# A nanobody against the helix and loop of a Peptoniphilus DUF1659 protein

The site on this DUF1659 domain-containing protein from Peptoniphilus posed a problem of mixed chemistry. Hydrophobic side chains from a helix, a loop and neighbouring strands lay beside an asparagine and two opposite charges. A binder had to cover the greasy surface while accommodating polar groups that are costly to bury without a partner.

Target sequence: MAYTEKAFGAKLKIDFNGGKSANGKDLVKSKTFKNLNTEAAIENIADVADKLAGLVKFEKTAVKKIVEIEIVEG

Starting nanobody (VHH): QVQLQESGGGLEQPGGSLRLSCATSGVTSNNYDSGWYRQAPGKQRELVATFFYVGIILYADFVEGRFTISRDNAKNTVYLQMNGLRPEDTAVYYCHASIKPPGSRYDTDYWGQGTQVTVSS

Co-folded model of the target and the binder:
């Protein structure tokens, strides 16, 4: 019996500078974008993240790839 | 040489539908972003939708779920399905591509000639 991993889907999550709380702590705002190609090169994902951040004019602080993986019987 | 050829514009009634097409030639891969912009008389050109080749799709807020961008990579053709048309959608619609030439770290923007969409009031 053999099992394999199959990437089911991916999302792009971008963290932005959300300003400061009343206590002066840095806040984070995030946006998540669906339908990221699981095979996309990280360099190209970073380029898209820069383009998306430019549209909303917030300072980007992190770029994250979220992958859902299905374990399937092969 | 990269070229974009638009089609599918025309006159429609409110609530109607149109499908815009844009064939892209002169590319060597599918690693480019496609998009649609529009410009009404006296207004600045504005983004309608972007198909990022990494899979992500972005719509302007005014689309409100009425338009759908898609791309057929085998034909290098991007589409904009426009439903629920309103008089304020009247504009010239431009196909756009953002392509990173081999050996460059910068994208180059390419534009089609524009296709007129008119929605009667």
């Amino acid at each position: 019996m053999a099992y394999t991993e199959k990437a089911f889907g991916a999302k792009l999550k971008i963290d932005f500078n959300g300003g400061k709380s009343a206590n002066g702590k840095d806040l984070v705002k995030s946006k998540t974008f669906k339908n990221l190609n699981t095979e996309a090169a990280i360099e190209n994902i970073a380029d898209v993240a820069d383009k998306l951040a430019g549209l909303v004019k917030f300072e980007k602080t992190a770029v994250k790839k979220i992958v859902e993986i299905e374990i399937v019987e092969g | 040489q990269v070229q974009l050829q638009e089609s599918g514009g025309g006159l429609e009634q409110p609530g109607g539908s149109l499908r815009l097409s844009c064939a892209t030639s002169g590319v060597t891969s599918n690693n480019y972003d496609s998009g649609w912009y529009r410009q009404a008389p006296g207004k600045q050109r504005e983004l309608v939708a972007t198909f990022f080749y990494v899979g992500i799709i972005l719509y302007a807020d005014f689309v409100e779920g009425r338009f759908t961008i898609s791309r057929d990579n085998a034909k290098n053709t991007v589409y904009l399905q426009m439903n629920g048309l309103r008089p304020e959608d009247t504009a010239v619609y431009y196909c756009h591509a953002s392509i990173k030439p081999p050996g460059s770290r910068y994208d180059t923007d390419y534009w089609g000639q524009g296709t007129q969409v008119t929605v009667s009031s």

Numbering ran sequentially along each chain and followed no antibody scheme. All structures and changes in binding came from computation, and none was measured. Each trial made one or two swaps in the binder and was compared with the template, the best design up to that point.

## CDR2 and CDR3 at the helix and loop

Trial 1 combined S98->D and K100->L in CDR3, and predicted binding was reduced. Binder S98 had only grazed target K51, while K100 had formed a salt bridge with target D47. Leucine could not make that bridge, and the new aspartate may have been repelled by D47. The variant had no reliable pose, so neither explanation could be checked.

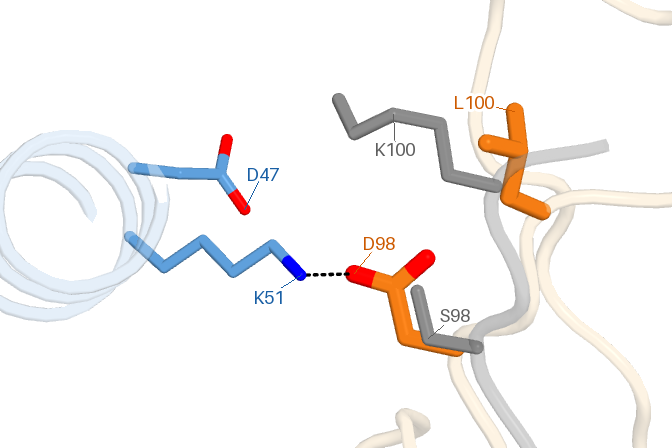
S98->D and K100->L near target D47 and K51, with old side chains in gray, new ones in orange and target residues in blue. Each close-up shows one of several predicted models, with close polar atoms joined by dashes; only those that persist from model to model count as bonds in the text.

Trial 2, V54->I with G55->A in CDR2, was predicted to impair binding. Binder V54 had packed against target L36, A40, N44 and V48 and made a backbone-to-backbone hydrogen bond with N37. Binder G55 had brushed the target loop at K34, N35 and N37. No dependable pose emerged. Glycine permits backbone shapes that alanine disfavors, but either swap could have been responsible.

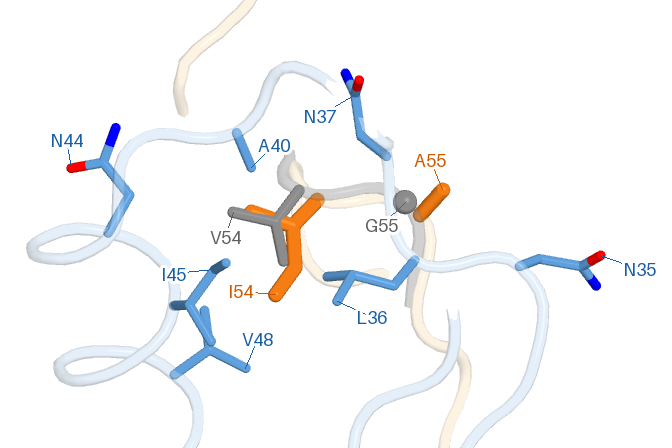
V54->I and G55->A with target N35, L36, N37, A40, N44, I45 and V48.

Trial 3 paired V54->E with D107->W, and predicted affinity was lower. Glutamate put a charge where binder V54 had occupied a largely hydrophobic pocket, and tryptophan removed the salt bridge between binder D107 and target K51. Both were plausible costs, although the variant could not be placed with confidence.

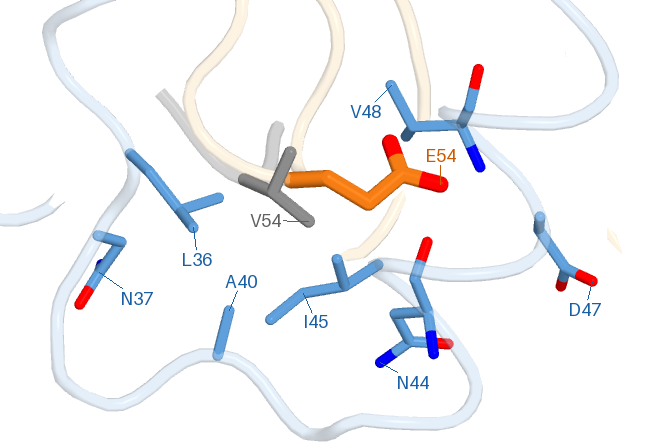
V54->E laid onto the template's pose, among target L36, N37, A40, N44, I45 and V48.

Trial 4, V54->I with S98->N, was predicted to be beneficial. Binder I54 kept valine's contacts, including the backbone bond to target N37, and also reached target I45. Binder N98 hydrogen-bonded to target K51, which serine had scarcely contacted. Elsewhere, binder F52 and L58 gained packing on target L55, while binder K100 lost its bridge to target D47. Fuller packing and the new hydrogen bond could both have helped. This design became the template, and the shared isoleucine suggested in hindsight that G55->A had been the liability in trial 2.

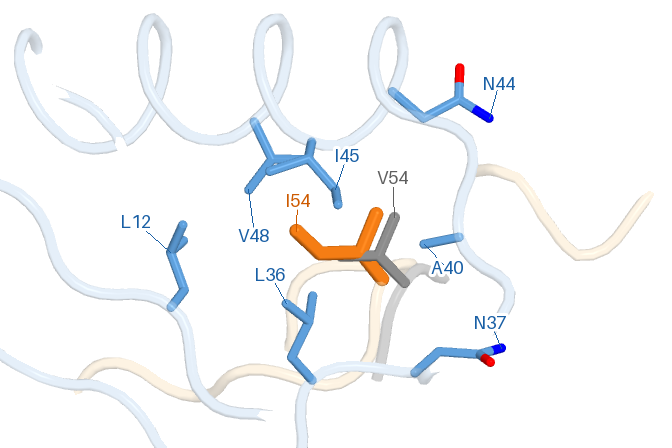
V54->I with target L12, L36, N37, A40, N44, I45 and V48.

## CDR2 and the hydrophobic patch

In trial 5, I56->Q and N98->W sharply reduced predicted binding. Binder I56 had rested on target L12, F33, L36 and V48, a nonpolar surface with little to offer a glutamine amide. Tryptophan also displaced the asparagine that had bonded to target K51. With no trustworthy pose, the two effects could not be separated.

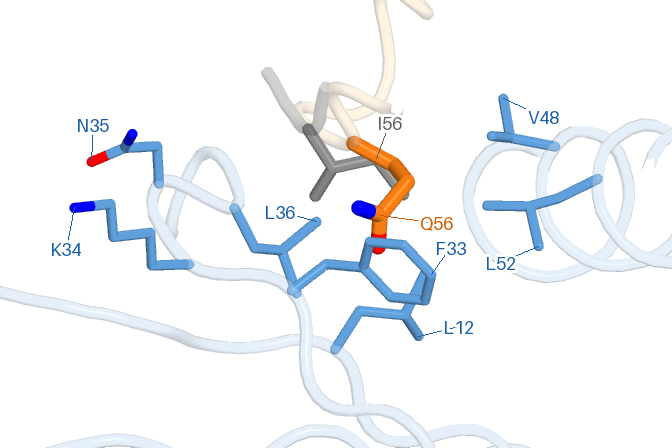
I56->Q overlaid on the template's pose, near target L12, F33, L36, V48 and L52.

Trial 6 introduced F52->I and I54->L and was predicted to be strongly deleterious. The ring of binder F52 had covered target V48, L52 and L55, while I54 had sat between the target's loop and helix. The complex was not modelled confidently. Both replacements were hydrophobic, which suggested that shape mattered at one or both positions.

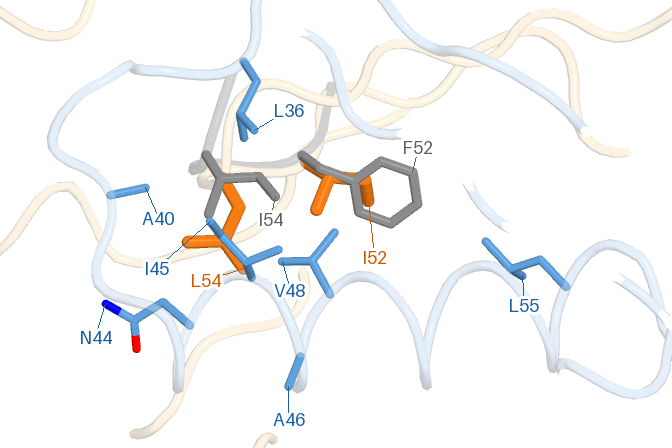
I54->L and F52->I laid onto the template's pose, with target L36, A40, N44, I45, V48 and L55.

Trial 7 paired F52->I with I56->F, and predicted affinity was much lower. This exchanged the side chains of two binder positions that had both touched target V48. No reliable pose resulted. Isoleucine may have covered too little of the helix, or phenylalanine may have crowded target L12 and F33.

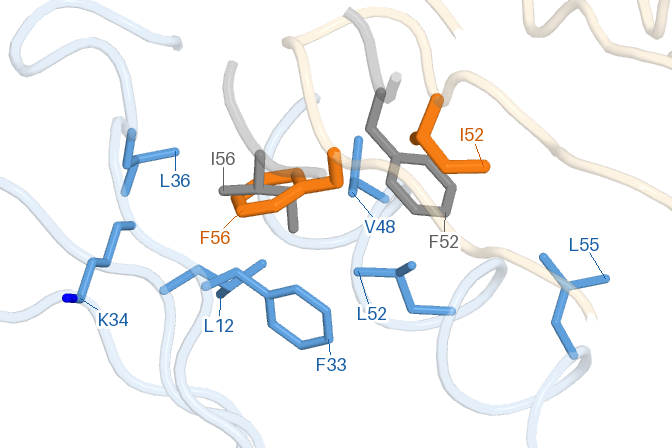
I56->F and F52->I with target L12, F33, L36, V48, L52 and L55.

Trial 8 made I56->K alone, which was predicted to impair binding severely. The variant had no convincing placement. Lysine would have brought a charge to target L12, F33, L36 and V48, none of which could neutralize it, so the loss probably reflected a poor match to this nonpolar patch.

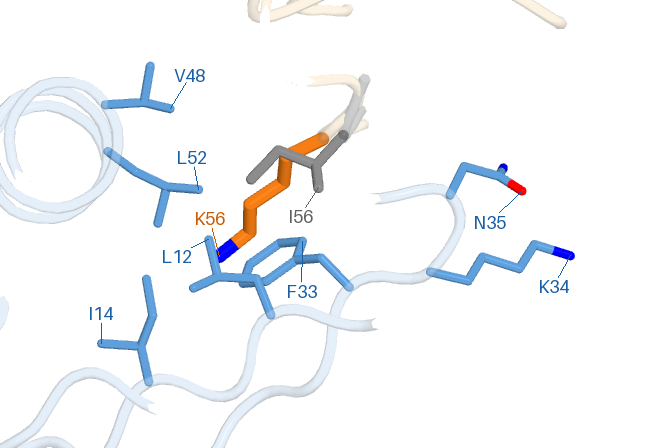
I56->K overlaid on the template's pose, near target L12, I14, F33, V48 and L52.

Trial 9, F52->M with I54->F, greatly reduced predicted binding. A flexible chain replaced the ring that had lain on the target helix, and a bulky ring replaced the isoleucine beside target L36, A40 and I45. Lost coverage and crowding were both possible, but the pose was too uncertain to tell.

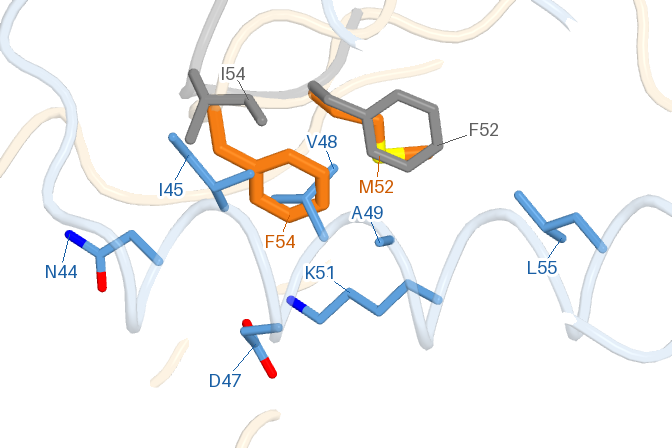
I54->F and F52->M laid onto the template's pose, with target N44, I45, V48, K51 and L55.

For trial 10, G55->H with L58->V, predicted affinity was far lower. Binder G55 had lightly touched target K34 and N35, and binder L58 had packed on target L55 and V56. Histidine may have strained or crowded the turn, while valine had less reach than leucine. No credible pose was available to distinguish these.

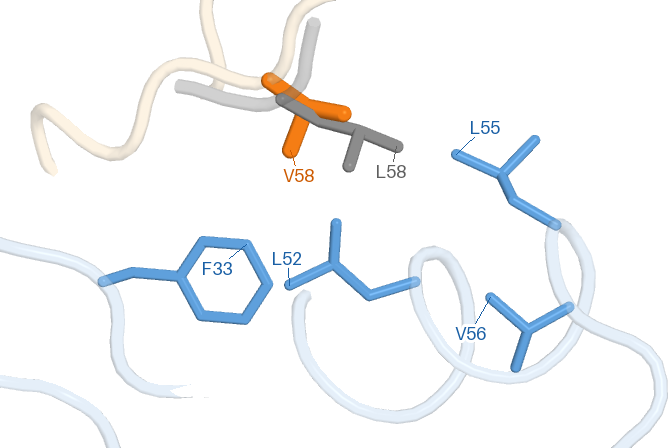
L58->V near target F33, L52, L55 and V56.

Trial 11, the single swap F52->W, was predicted to be highly deleterious. Phenylalanine had packed on target V48, L52 and L55, whereas the tryptophan variant found no dependable pose. Aromatic character was apparently not enough, and the larger indole may not have fitted the same space.

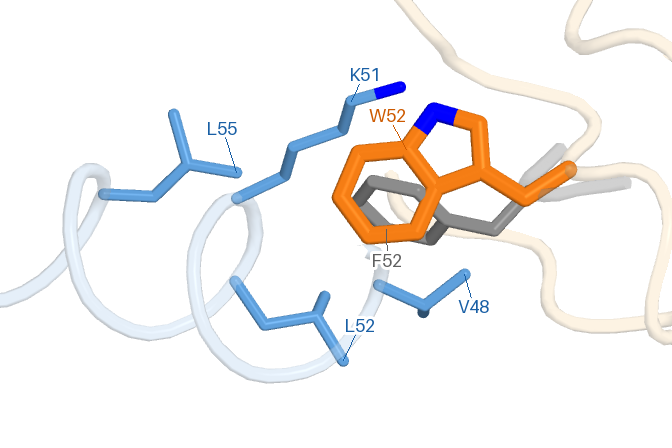
F52->W beside target V48, K51, L52 and L55.

## The polar side of the helix

Trial 12 made Y53->K alone, and predicted binding was improved. Binder Y53 had hydrogen-bonded to target N44 and packed on N44 and V48. Lysine kept that packing and added both packing and a salt bridge with target D47, although it came close to the like charge of target K51. Binder N31 now hydrogen-bonded to target N44, and binder F52 gained contact with target K51, while both F52 and binder L58 lost their packing on target L55. Lysine probably suited the spot because its hydrocarbon stem could lie on the helix while its tip met the acid. The swap was carried into the template.

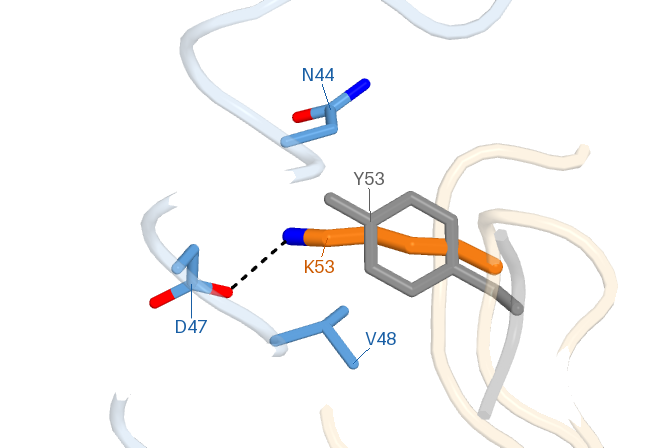
Y53->K with target N44, D47 and V48.

Trial 13 combined P101->L and D107->Y in CDR3, and predicted affinity was higher. In this template, binder D107 had sat near the like charge of target D47. Tyrosine removed that apparent repulsion, packed on D47 and hydrogen-bonded to target N44. Binder position 101 made no consistent target contact as either proline or leucine. The contacts therefore pointed to the tyrosine, but an effect of leucine on the loop could not be excluded. Both swaps entered the template.

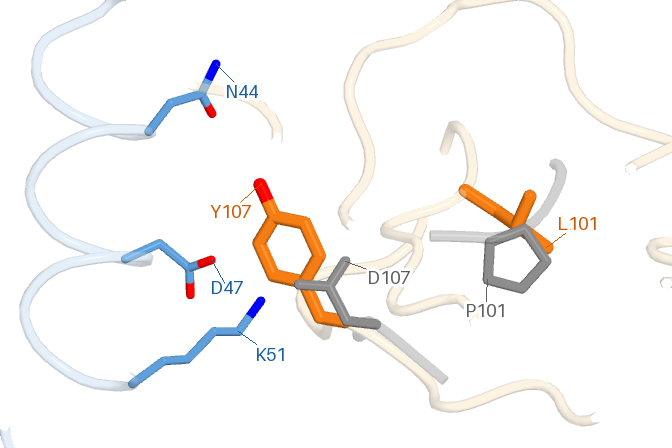
D107->Y and P101->L, shown with target N44, D47 and K51.

## Across the helix face

Trial 14 made F52->M on its own, and predicted binding was greatly reduced. Binder F52 had packed on target V48, K51 and L52, but methionine kept only the first two. Binder L58 picked up contact with target L52, and binder Y107 lost its packing on target D47. Together with the tryptophan result, this suggested that the size and flat shape of phenylalanine fitted the helix particularly well.

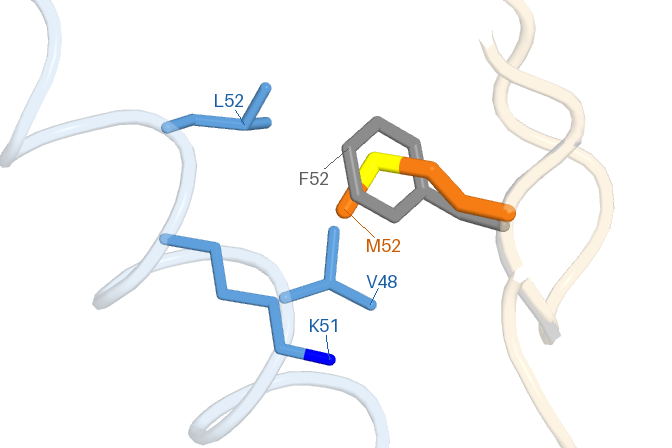
F52->M against target V48, K51 and L52.

Trial 15, D33->P in CDR1, was predicted to impair binding heavily. Binder D33 had formed a salt bridge with target K51, despite lying near target D47. Proline removed the charge and could also have distorted the binder's backbone. Without a reliable pose, the loss could not be assigned to the bridge alone.

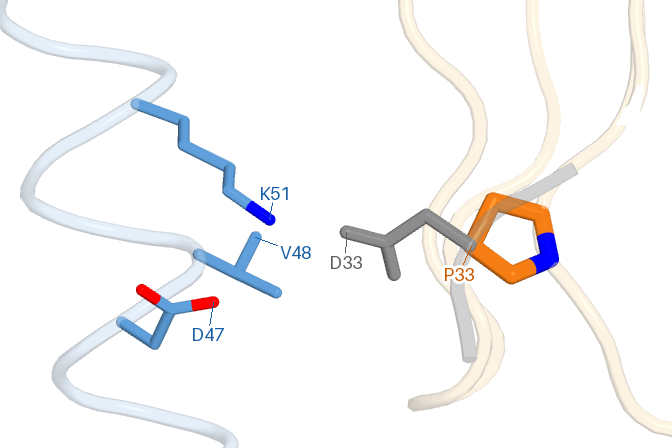
D33->P near target D47, V48 and K51.

Trial 16 paired I54->V with Y107->E and was predicted to be deleterious. Valine at binder position 54 touched the same target residues as isoleucine, and binder I56 gained contact with target L36. Glutamate gave up tyrosine's hydrogen bond to target N44 and its packing on D47. It formed a salt bridge with target K51 but also lay close to D47. As with the earlier aspartate, an acid seemed less suitable here than tyrosine, although the valine may have contributed.

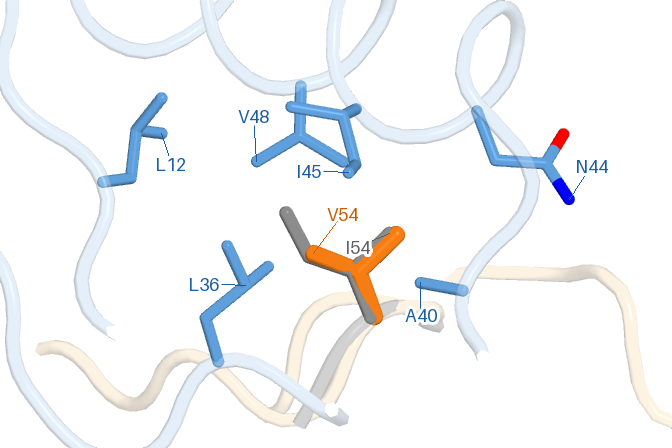
I54->V among target L12, L36, A40, N44, I45 and V48.

With F52->D and L58->W in trial 17, predicted affinity was much lower. Aspartate retained only target V48 out of phenylalanine's three partners and put a charge against a nonpolar surface. Binder W58 packed on target L52 and L55, which leucine had only skimmed, and binder L47 also reached target L55. The extra packing at the edge apparently could not replace the central ring.

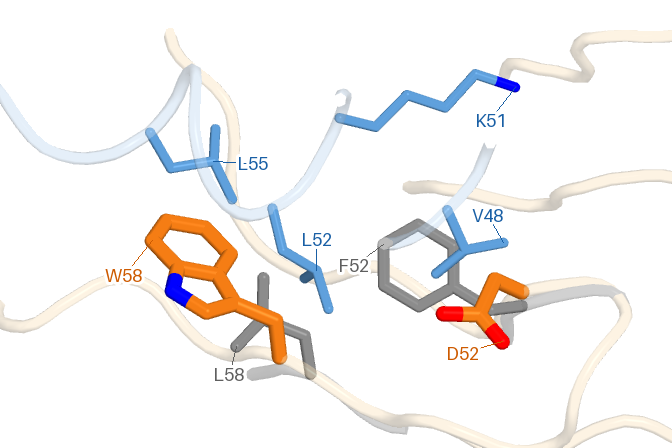
F52->D and L58->W with target V48, K51, L52 and L55.

Trial 18, K53->F with L58->Y, reduced predicted binding. Binder F53 packed only on target N44, losing lysine's salt bridge with D47 and its contact with V48. The hydrogen bond from binder N31 to target N44 and the packing of binder Y107 on target D47 also disappeared. Binder Y58 packed on target L52 and L55, and binder L47 and I56 gained hydrophobic contacts, but these seemingly did not offset the polar losses.

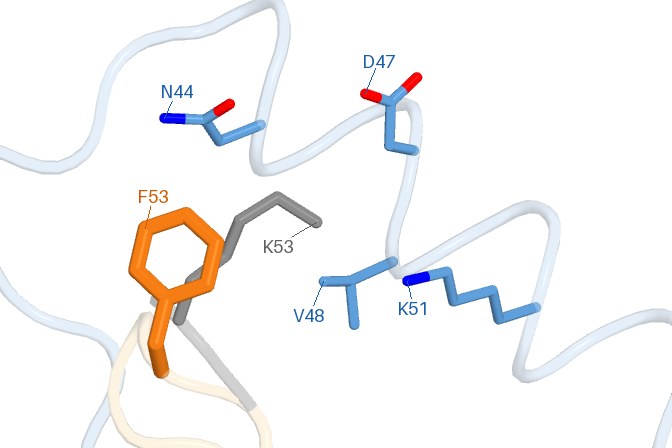
K53->F beside target N44, D47, V48 and K51.

Trial 19 combined K53->H and L58->G and was predicted to be strongly deleterious. Histidine, shorter and mostly uncharged, was unlikely to reproduce lysine's bridge to target D47. Glycine removed a side chain that had only brushed target L52 and L55, and may have loosened the binder's own strand. The pose was uncertain, and the cause remained unresolved.

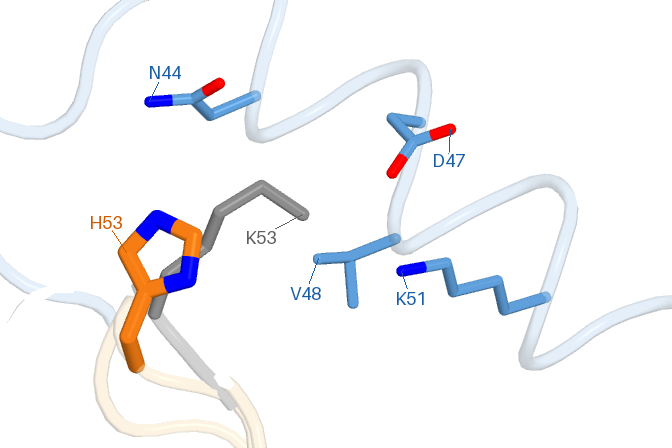
K53->H laid out with target N44, D47, V48 and K51.

## The interface as a whole

The best design came from trial 13 and carried Y53->K, V54->I, S98->N, P101->L and D107->Y. Its predicted binding was greatly improved over the starting nanobody, and its interface was modelled with moderate confidence.

Final sequence: QVQLQESGGGLEQPGGSLRLSCATSGVTSNNYDSGWYRQAPGKQRELVATFFKIGIILYADFVEGRFTISRDNAKNTVYLQMNGLRPEDTAVYYCHANIKLPGSRYYTDYWGQGTQVTVSS

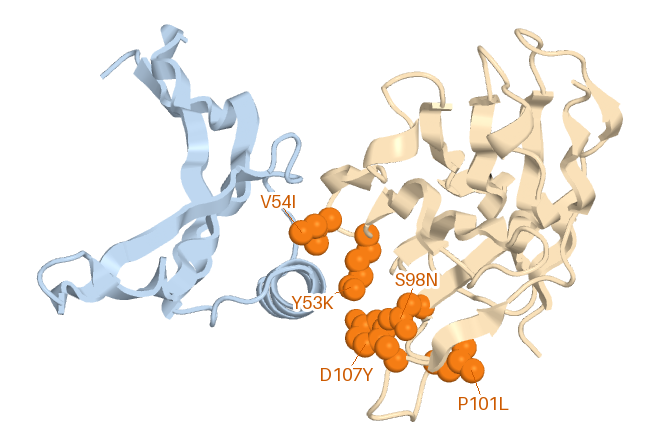
The whole final complex, with the target in pale blue, the binder in pale orange and side chains that differ from the start as orange spheres.

The predictions favored a closely fitted hydrophobic core in CDR2. This meant phenylalanine at binder position 52 against target V48, K51 and L52, and isoleucine at 56 against target L12 and F33. At binder position 54 they favored a beta-branched residue, isoleucine in the best design, between the target's loop and helix with its backbone bonded to target N37. Glycine at binder position 55 appeared worth keeping, although it was never changed alone.

Around that core, the predictions favored partners for the helix's polar groups: binder K53 for target D47, binder D33 and N98 for target K51, and binder N31 and Y107 for target N44. Lysine at 53 had the most direct support as an improvement, since the other gains came in pairs. The predictions argued against any tested replacement of binder F52, charge in the hydrophobic patch, proline at binder position 33 and, less firmly, an acid at 107. Larger rings at binder position 58 added contacts but did not rescue designs that had given up F52 or K53.